The target is an aldo/keto reductase family protein from bacteria.

Target sequence (possibly one domain of the protein): MLLAEKLNFLQINYALNDRQAERRILPLARGCSVAVLINRPFGGGSLLRNFLRQPLPAWASEYDCTSWPQLLLKFCLSHPAVTCVIPGAGNPRHMLDNLQAGRGREADQSFRKRMVDLL

Starting binder sequence: DEDARAAREVAELIFEYFREKIEKLRKLGDEEKARKIERLLSALERKVERGEATAKVLSESNRKLMLVLFKLKKKGGEALFGNKPSFVAV

A model of the two together, with the target as the first chain:
Amino acid sequence: MLLAEKLNFLQINYALNDRQAERRILPLARGCSVAVLINRPFGGGSLLRNFLRQPLPAWASEYDCTSWPQLLLKFCLSHPAVTCVIPGAGNPRHMLDNLQAGRGREADQSFRKRMVDLL
Amino acid sequence: DEDARAAREVAELIFEYFREKIEKLRKLGDEEKARKIERLLSALERKVERGEATAKVLSESNRKLMLVLFKLKKKGGEALFGNKPSFVAV
């Protein structure tokens, strides 16, 4: 039994460094109007740890982002097929930081290009 | 307490998002789903008022709310979400 049949949604891994879902699954879900919940938006943690060693890009503030988690979450949200993302924060302060990714200036194609260029 | 303040702010953002969705659901005629979401928000509100909104409570409440919302009728999905950015679930 597929979970999507009971809840009308699909859960799938998607992160800046793990974009396999863009090939078939995300376009298909969009075409079928299936809600998409993203898991593991920080690439299992290693993606985030690598970025945390670097200063936040100066342009992050143009999208109302103040942290690397916010940028990575906003990247996931920027895909038109994505309905929500589930980072799994362990405390309310991290939850509050993560929630900012869904607020402020909406990501556009320029945002996505800048994010991909960081790899 | 910083965690307690953050928990209240998290809850307020959850309330803001789902109250907007309640309005859209009523416009679409889905009163049953709107009332389910209202009941879940009221339950979360009571826990916040009691100082009981731990990270686990917030995450579980947010997940229940999202699951109710995502049980969409075939035609409701685009009208409900439109072009607005998706929500970051906790």

Everything said here about structure or binding is computed by a model; none of it has been measured.

A6F replaces a small alanine on the binder's first helix with a large aromatic residue. The design is less likely to bind than the start, by the model, so the start remains the best design so far. Ala6 packs against the target's Pro92 and Arg93. Phe6 keeps both and adds Leu96, but the binder's Glu2 loses its salt bridge with Arg93. The extra bulk probably costs more here than its added contact returns.

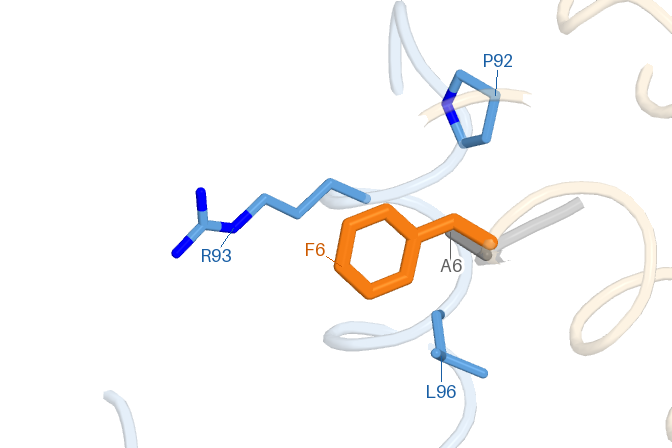
A6F, with the old side chain in gray, the new one in orange and the target's Pro92, Arg93 and Leu96 in blue. These views use one predicted model apiece and draw its polar contacts as dashes; the text counts only contacts that most of the models share.

E2I, on the first helix, is combined with K71D, on the third. Predicted binding is weaker, and neither change is kept. Glu2 forms a salt bridge with the target's Arg93; Ile2 still packs on that arginine but, being uncharged, cannot replace the bridge. Lys71 only grazes the target's Asn8, whereas Asp71 hydrogen-bonds to it. Elsewhere, Phe87 loses its backbone hydrogen bond with Thr83. The two changes can't be judged separately.

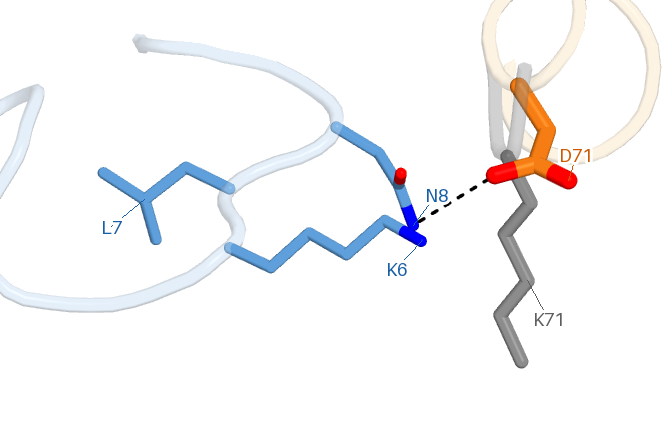
K71D, beside the target's Lys6, Leu7 and Asn8.

F87Y adds a hydroxyl group to an aromatic ring in the binder's closing loop. It scores level with the best design so far, which is left unchanged. Residue 87 keeps its backbone hydrogen bonds with the target's Thr83 and Val85, while its side chain trades packing on Leu99 for packing on Cys84. Since the ring and the backbone pairing both survive, the added hydroxyl seems to be tolerated.

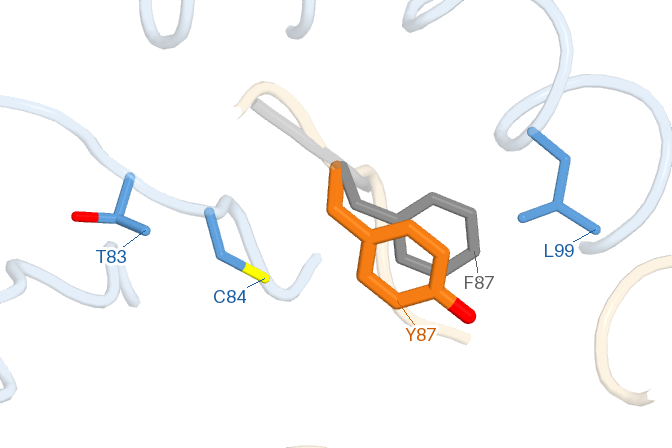
F87Y, with the target's Thr83, Cys84 and Leu99.

A6I puts a branched aliphatic residue on the first helix, and P85Y puts an aromatic one in the closing loop. Together they come out behind in the prediction, and the best design so far stands. Ile6 holds the target's Pro92 and Arg93 and gains Leu96, much as a phenylalanine does there. Tyr85 gives up Pro85's packing on Glu106 and merely brushes Leu77. Phe87 also loses its backbone hydrogen bonds with Thr83 and Val85, a loss that may matter more than the contact gained at position 6.

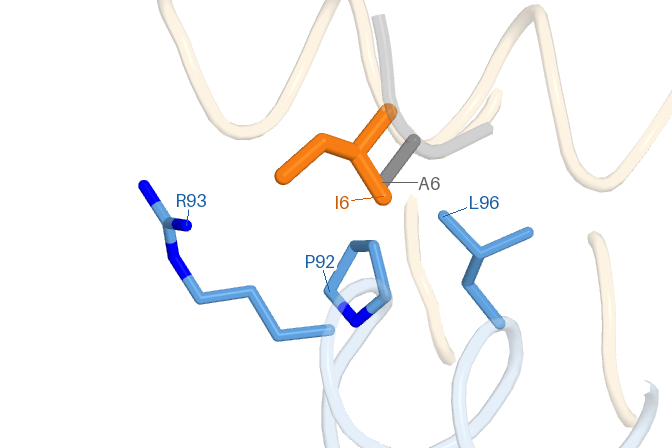
A6I, with the target's Pro92, Arg93 and Leu96.

A89P places a proline near the end of the closing loop. The model gives a predicted loss, and the change is dropped. Ala89 pairs with the target's Val85 through a backbone hydrogen bond. Pro89 makes only glancing contacts around Val85 and Leu99, and the neighboring Phe87 loses its own backbone bonds with Thr83 and Val85. Proline lacks the backbone N–H of other residues and is more rigid, so it is probably a poor fit for a segment held by backbone pairing.

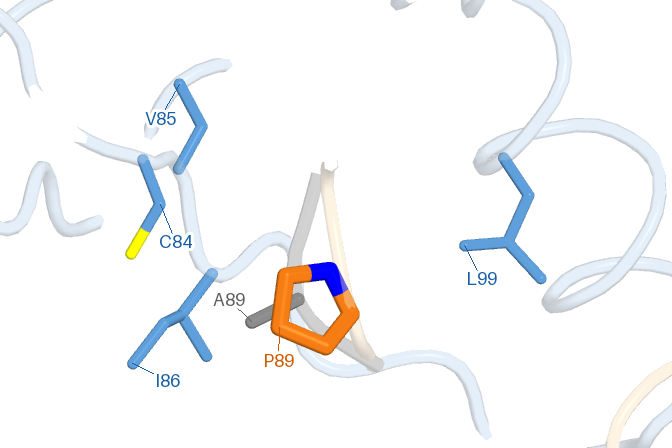
A89P, with the target's Cys84, Val85, Ile86 and Leu99.

E2Y and F87M change the first helix and the closing loop at once. This design is far less likely to bind, by the model, and the best design so far keeps its place. Tyr2 packs on the target's Arg93 but no longer has the charge for Glu2's salt bridge. Met87 shifts to Leu77 and Ala101, giving up packing on Leu99 and the backbone hydrogen bonds with Thr83 and Val85. The drop is large, but the pair doesn't show how much each change contributes.

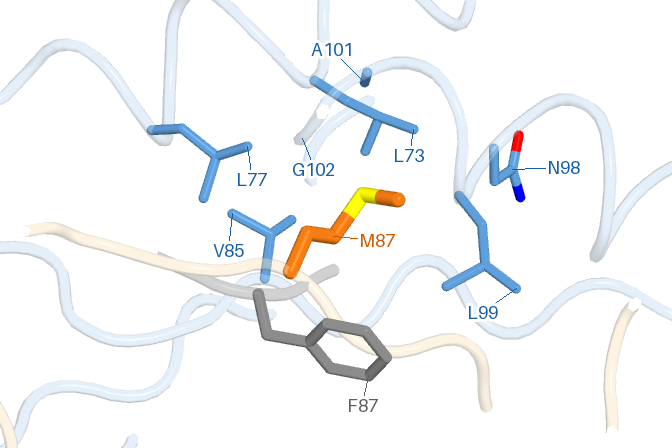
F87M, among the target's Leu73, Leu77, Val85, Asn98, Leu99, Ala101 and Gly102.

S86A removes a hydroxyl group from the closing loop. Predicted binding is essentially unchanged, and the best design so far remains in place. Ser86 packs on the target's Leu77 and Thr83, and its side chain hydrogen-bonds to the backbone of Val82 and Thr83. Ala86 has no such bond and only skims Thr83 and Cys84; Glu2's salt bridge with Arg93 is missing too. The hydroxyl's bonds therefore seem to count for little in this prediction.

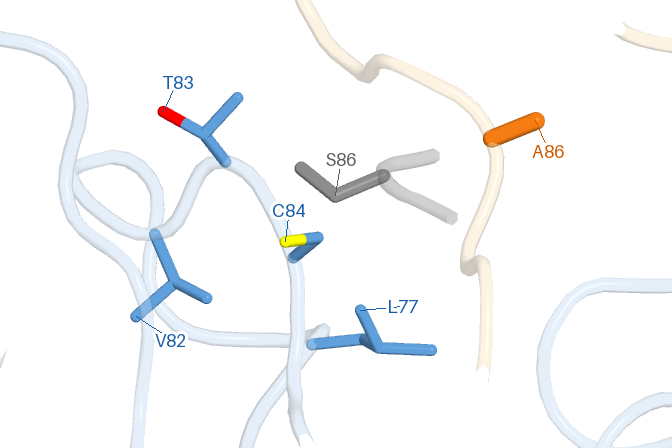
S86A, with the target's Leu77, Val82, Thr83 and Cys84.

A55E introduces a negative charge on the third helix, and V88Q a polar amide in the closing loop. The design scores below the best so far and is set aside. Glu55 packs on the same target residues as Ala55: Asn91, Pro92 and Met95. Val88 sits in a largely nonpolar patch that includes Leu77, Val85, Pro87 and Leu99; Gln88 keeps Leu77 and gains hydrogen bonds to Thr83 and Val85, but loses much of the rest. Those new polar bonds probably don't repay the lost nonpolar packing.

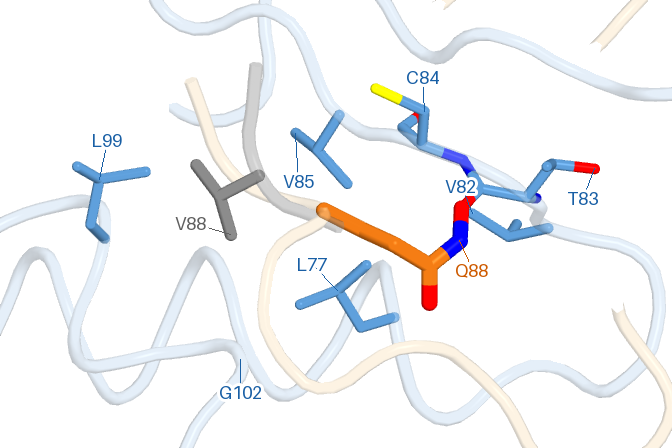
V88Q, among the target's Leu77, Val82, Thr83, Cys84, Val85, Leu99 and Gly102.

S59L enlarges a third-helix residue, and V90K gives the binder's last residue a positive charge. Predicted binding is weaker, so both are discarded. Ser59 barely meets the target's Met95, and Leu59 does little more, grazing Ile86, Pro87 and Met95. Val90 packs on Met95 and Leu99; Lys90 has no lasting contact. Its charge is likely ill suited to that nonpolar spot, though the larger residue 59 may also play a part.

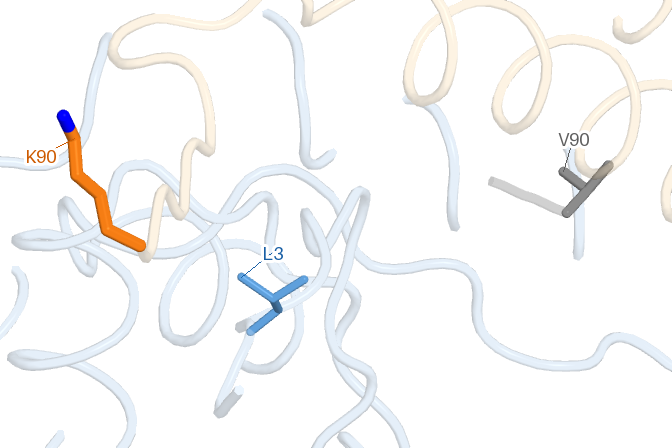
V90K, with the earlier binder laid onto the new pose and the target's Leu3 drawn.

A6G trims the first helix, while V90F enlarges the end of the chain. The pair is less likely to bind, by the model, and is not carried forward. Gly6 barely reaches the target's Pro92. Phe90 gains ground, packing on Pro87, Ala89, Met95, Asn98 and Leu99, yet Ala55 loses Pro92 and Met95, and Glu2 loses its bridge with Arg93. Phe90's wider contact evidently does not make up for the losses elsewhere.

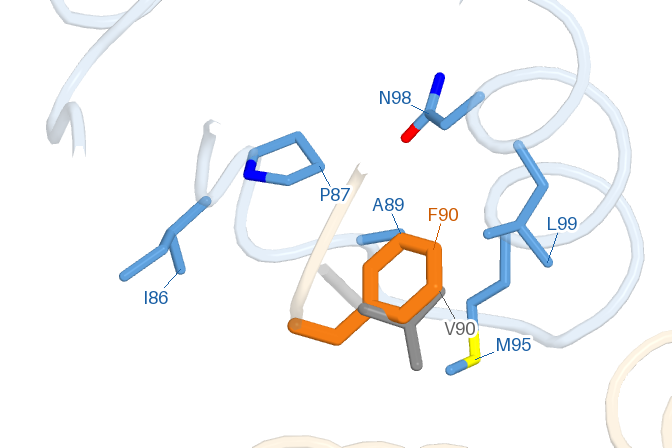
V90F, with the target's Ile86, Pro87, Ala89, Met95, Asn98 and Leu99.

F70I replaces an aromatic ring on the third helix with a smaller, branched aliphatic side chain. It comes out ahead in the prediction and becomes the best design so far. Phe70 packs on the target's Phe9, Ala35, Leu37, Thr83 and Cys84; Ile70 keeps Phe9, Ala35 and Leu37 and lets go of the other two. Contact alone doesn't explain the gain, but the smaller nonpolar group may simply fit this pocket with less strain.

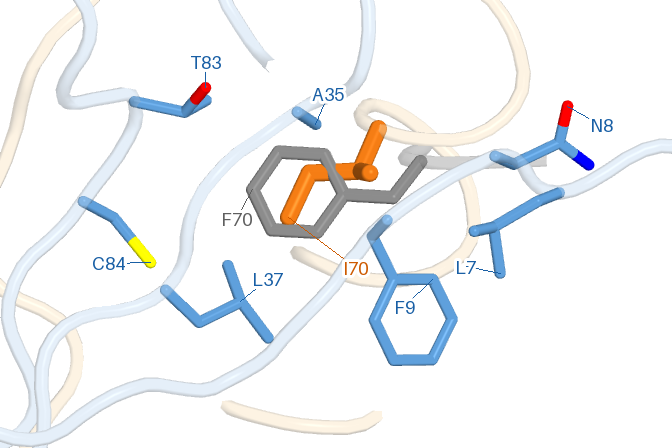
F70I, among the target's Leu7, Asn8, Phe9, Ala35, Leu37, Thr83 and Cys84.

K73Y, on the third helix, joins A89L, in the closing loop, with Ile70 retained. The design is more likely to bind, by the model, and both changes are carried forward. Lys73 only touches the target's Ser33, whereas Tyr73 packs on Ser33, Val34 and Ala35. Leu89 packs on Met95 and Leu99, where Ala89 just grazes Val85 and Pro87. Lys71 also gains a salt bridge with Glu5. Broader nonpolar contact probably helps, though the share owed to each change is unknown.

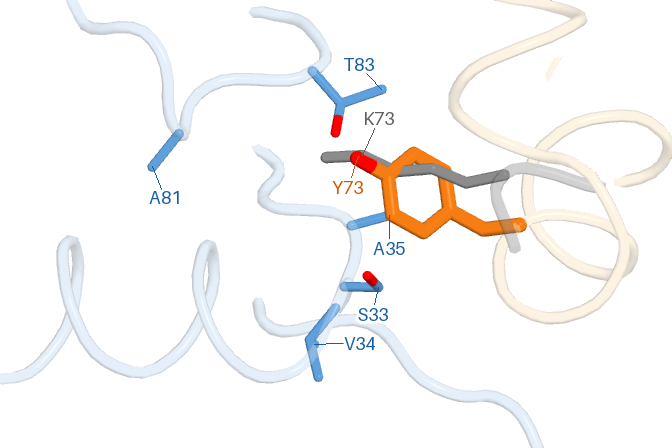
K73Y, with the target's Ser33, Val34, Ala35, Ala81 and Thr83.

A6V and F87V place valines on the first helix and in the closing loop. Predicted binding is much weaker, and the best design so far is untouched. Val6 keeps the target's Pro92 and Arg93 and adds Leu96. Val87 packs on the same residues as Phe87 now does: Val85, Pro87, Asn98 and Leu99. Lys71 loses its bridge with Glu5. The contact lists don't account for so large a drop; the loss of the aromatic ring's bulk is one possible reason.

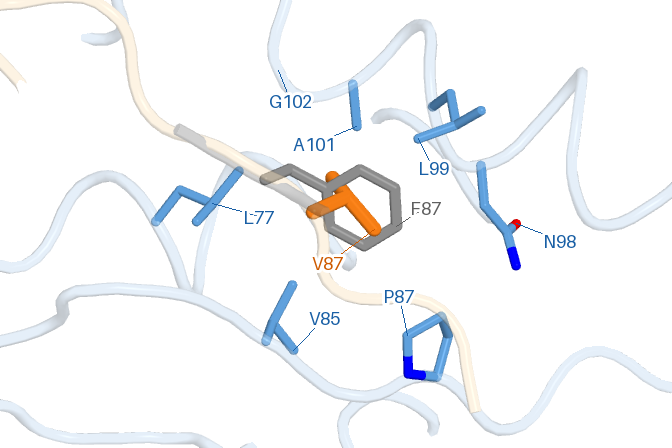
F87V, among the target's Leu77, Val85, Pro87, Asn98, Leu99, Ala101 and Gly102.

V10A shortens a first-helix side chain as V90F enlarges the binder's last one. The outcome is about even with the best design so far, which is retained. Ala10 holds the target's Leu96 but gives up Met95 and Leu99. Phe90 packs on Pro87, Met95, Asn98 and Leu99, where Val90 had only brushed Ile86. The contact lost at one position may be offset by that gained at the other.

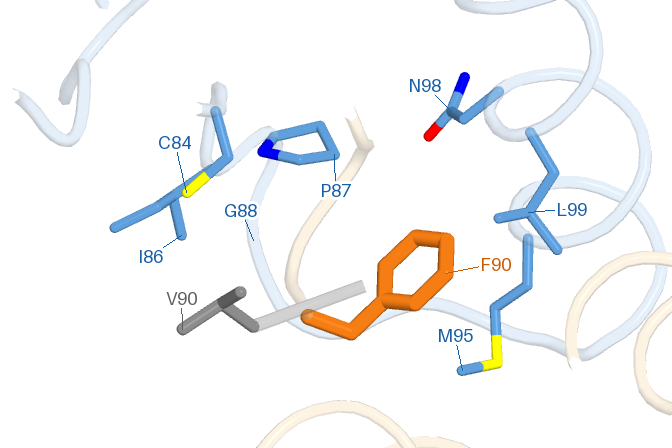
V90F, with the target's Cys84, Ile86, Pro87, Gly88, Met95, Asn98 and Leu99.

A7L enlarges a nonpolar side chain on the first helix. The model sees no real difference, and Ala7 stays. Both residues pack on the target's Pro92, but with leucine, Ala55 loses Asn91 and Leu58 loses Met95. The larger side chain seems to be accepted without being needed.

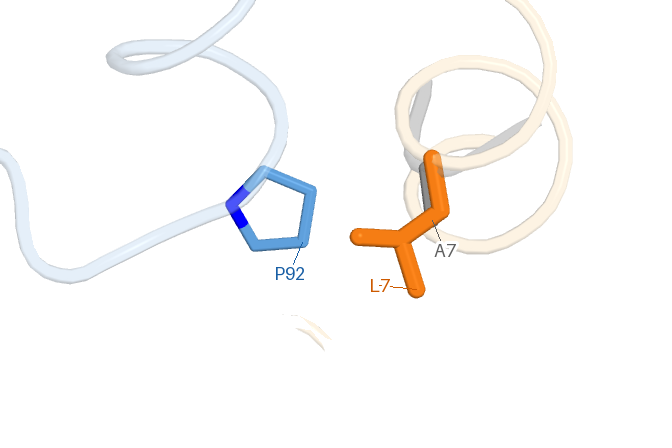
A7L, against the target's Pro92.

L58F and S59W put two aromatic rings side by side on the third helix. The design falls far behind in the prediction and is rejected. Phe58 packs on the target's Met95, just as Leu58 does, and Trp59 only grazes Ile86 and Met95. So much added bulk may be hard to accommodate, but the contacts themselves show little reason for the size of the loss.

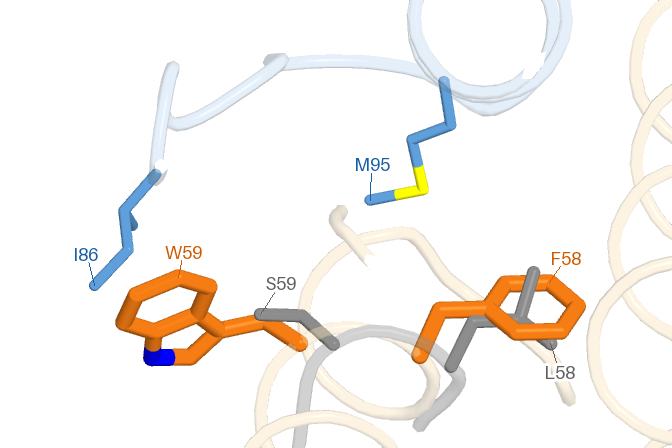
L58F and S59W, with the target's Ile86 and Met95.

S86A returns, this time with L89V, both in the closing loop. Predicted binding is about the same, and the best design so far is not replaced. Residue 86 merely grazes the target with either side chain. Leu89 packs on the target's Met95 and Leu99, while the shorter Val89 has no lasting contact; Lys71 loses its bridge with Glu5 as well. The result suggests that Leu89's packing adds only modestly to the prediction.

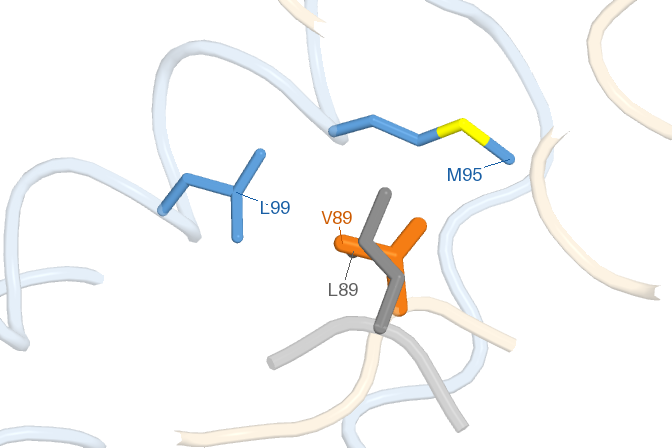
L89V, with the target's Met95 and Leu99.

D3N neutralizes a charge on the first helix, and I70D adds one on the third. The predicted loss is large, and neither change is adopted. Asp3 has a salt bridge with the target's Arg93; Asn3 only touches it, though Glu2 takes up a bridge there instead. Ile70 packs on Phe9 and Leu37, while Asp70 has no steady contact. A charged group is probably a poor match for those nonpolar neighbors.

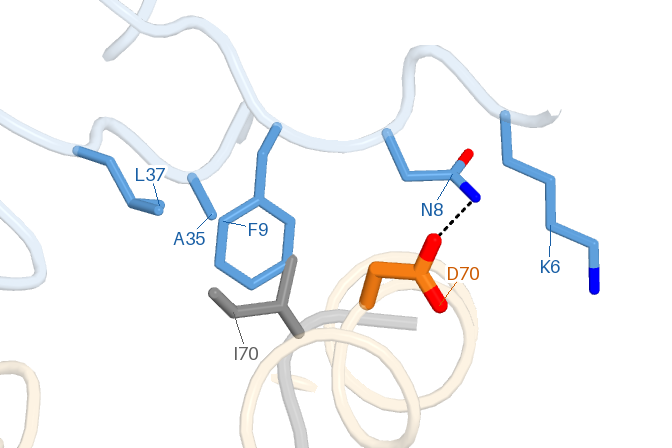
I70D, among the target's Lys6, Asn8, Phe9, Ala35 and Leu37.

V10L and E16D both alter the first helix. This design is far less likely to bind, by the model, and the best design so far holds. Leu10 packs on the target's Met95 and Leu96 but loses Leu99. Glu16 forms a salt bridge with Arg103; Asp16, with the same charge on a shorter side chain, makes no steady contact, perhaps because it cannot reach. Lys71's bridge with Glu5 goes too, and the two changes can't be told apart.

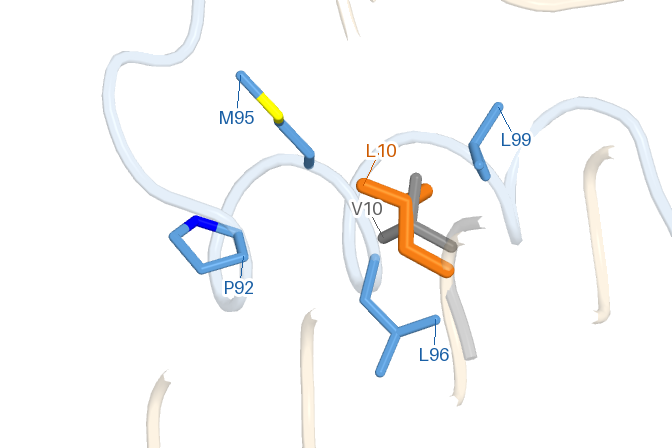
V10L, with the target's Pro92, Met95, Leu96 and Leu99.

The best design overall carries F70I, K73Y and A89L, and is more likely to bind than the start, by the model.

Final binder sequence: DEDARAAREVAELIFEYFREKIEKLRKLGDEEKARKIERLLSALERKVERGEATAKVLSESNRKLMLVLIKLYKKGGEALFGNKPSFVLV

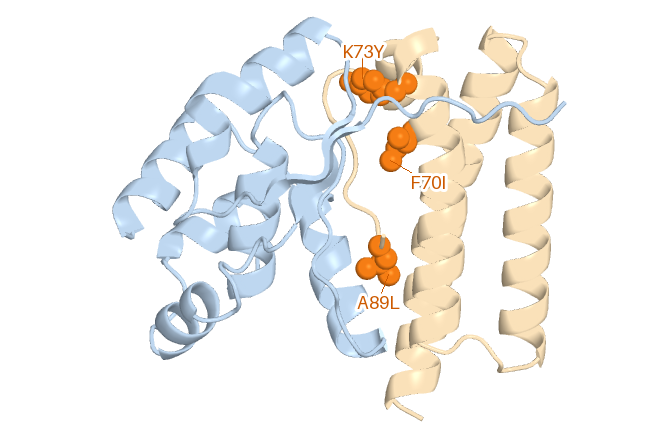
The whole final complex, with the target in pale blue, the binder in pale orange and the side chains that differ from the start as orange spheres.

For this target, the predictions favor a binder whose first and third helices and closing loop present mostly nonpolar side chains, with charges reserved for charged partners. At position 70, beside the target's Phe9 and Leu37, they favor isoleucine over phenylalanine; aspartate appears only in a design that fares much worse. Tyrosine at 73 suits the stretch from Ser33 to Ala35, although its gain arrived together with Leu89. On the first helix, they favor a small alanine at 6: phenylalanine alone is worse there, and glycine, isoleucine and valine all sit in weaker pairs. Position 7 tolerates either alanine or leucine.

In the closing loop, an aromatic residue at 87 looks valuable. Tyrosine matches phenylalanine, while methionine and valine both occur in much weaker designs, each beside another change. Proline at 89 is best avoided, and serine 86 appears dispensable. Acidic residues at 2 or 3 can pair with the target's Arg93, Glu16 with Arg103 and Lys71 with Glu5, but how much each bridge matters remains unsettled. Added bulk at 58 and 59 together, or a charge at 90, is also best avoided, with the caution that neither was tried alone.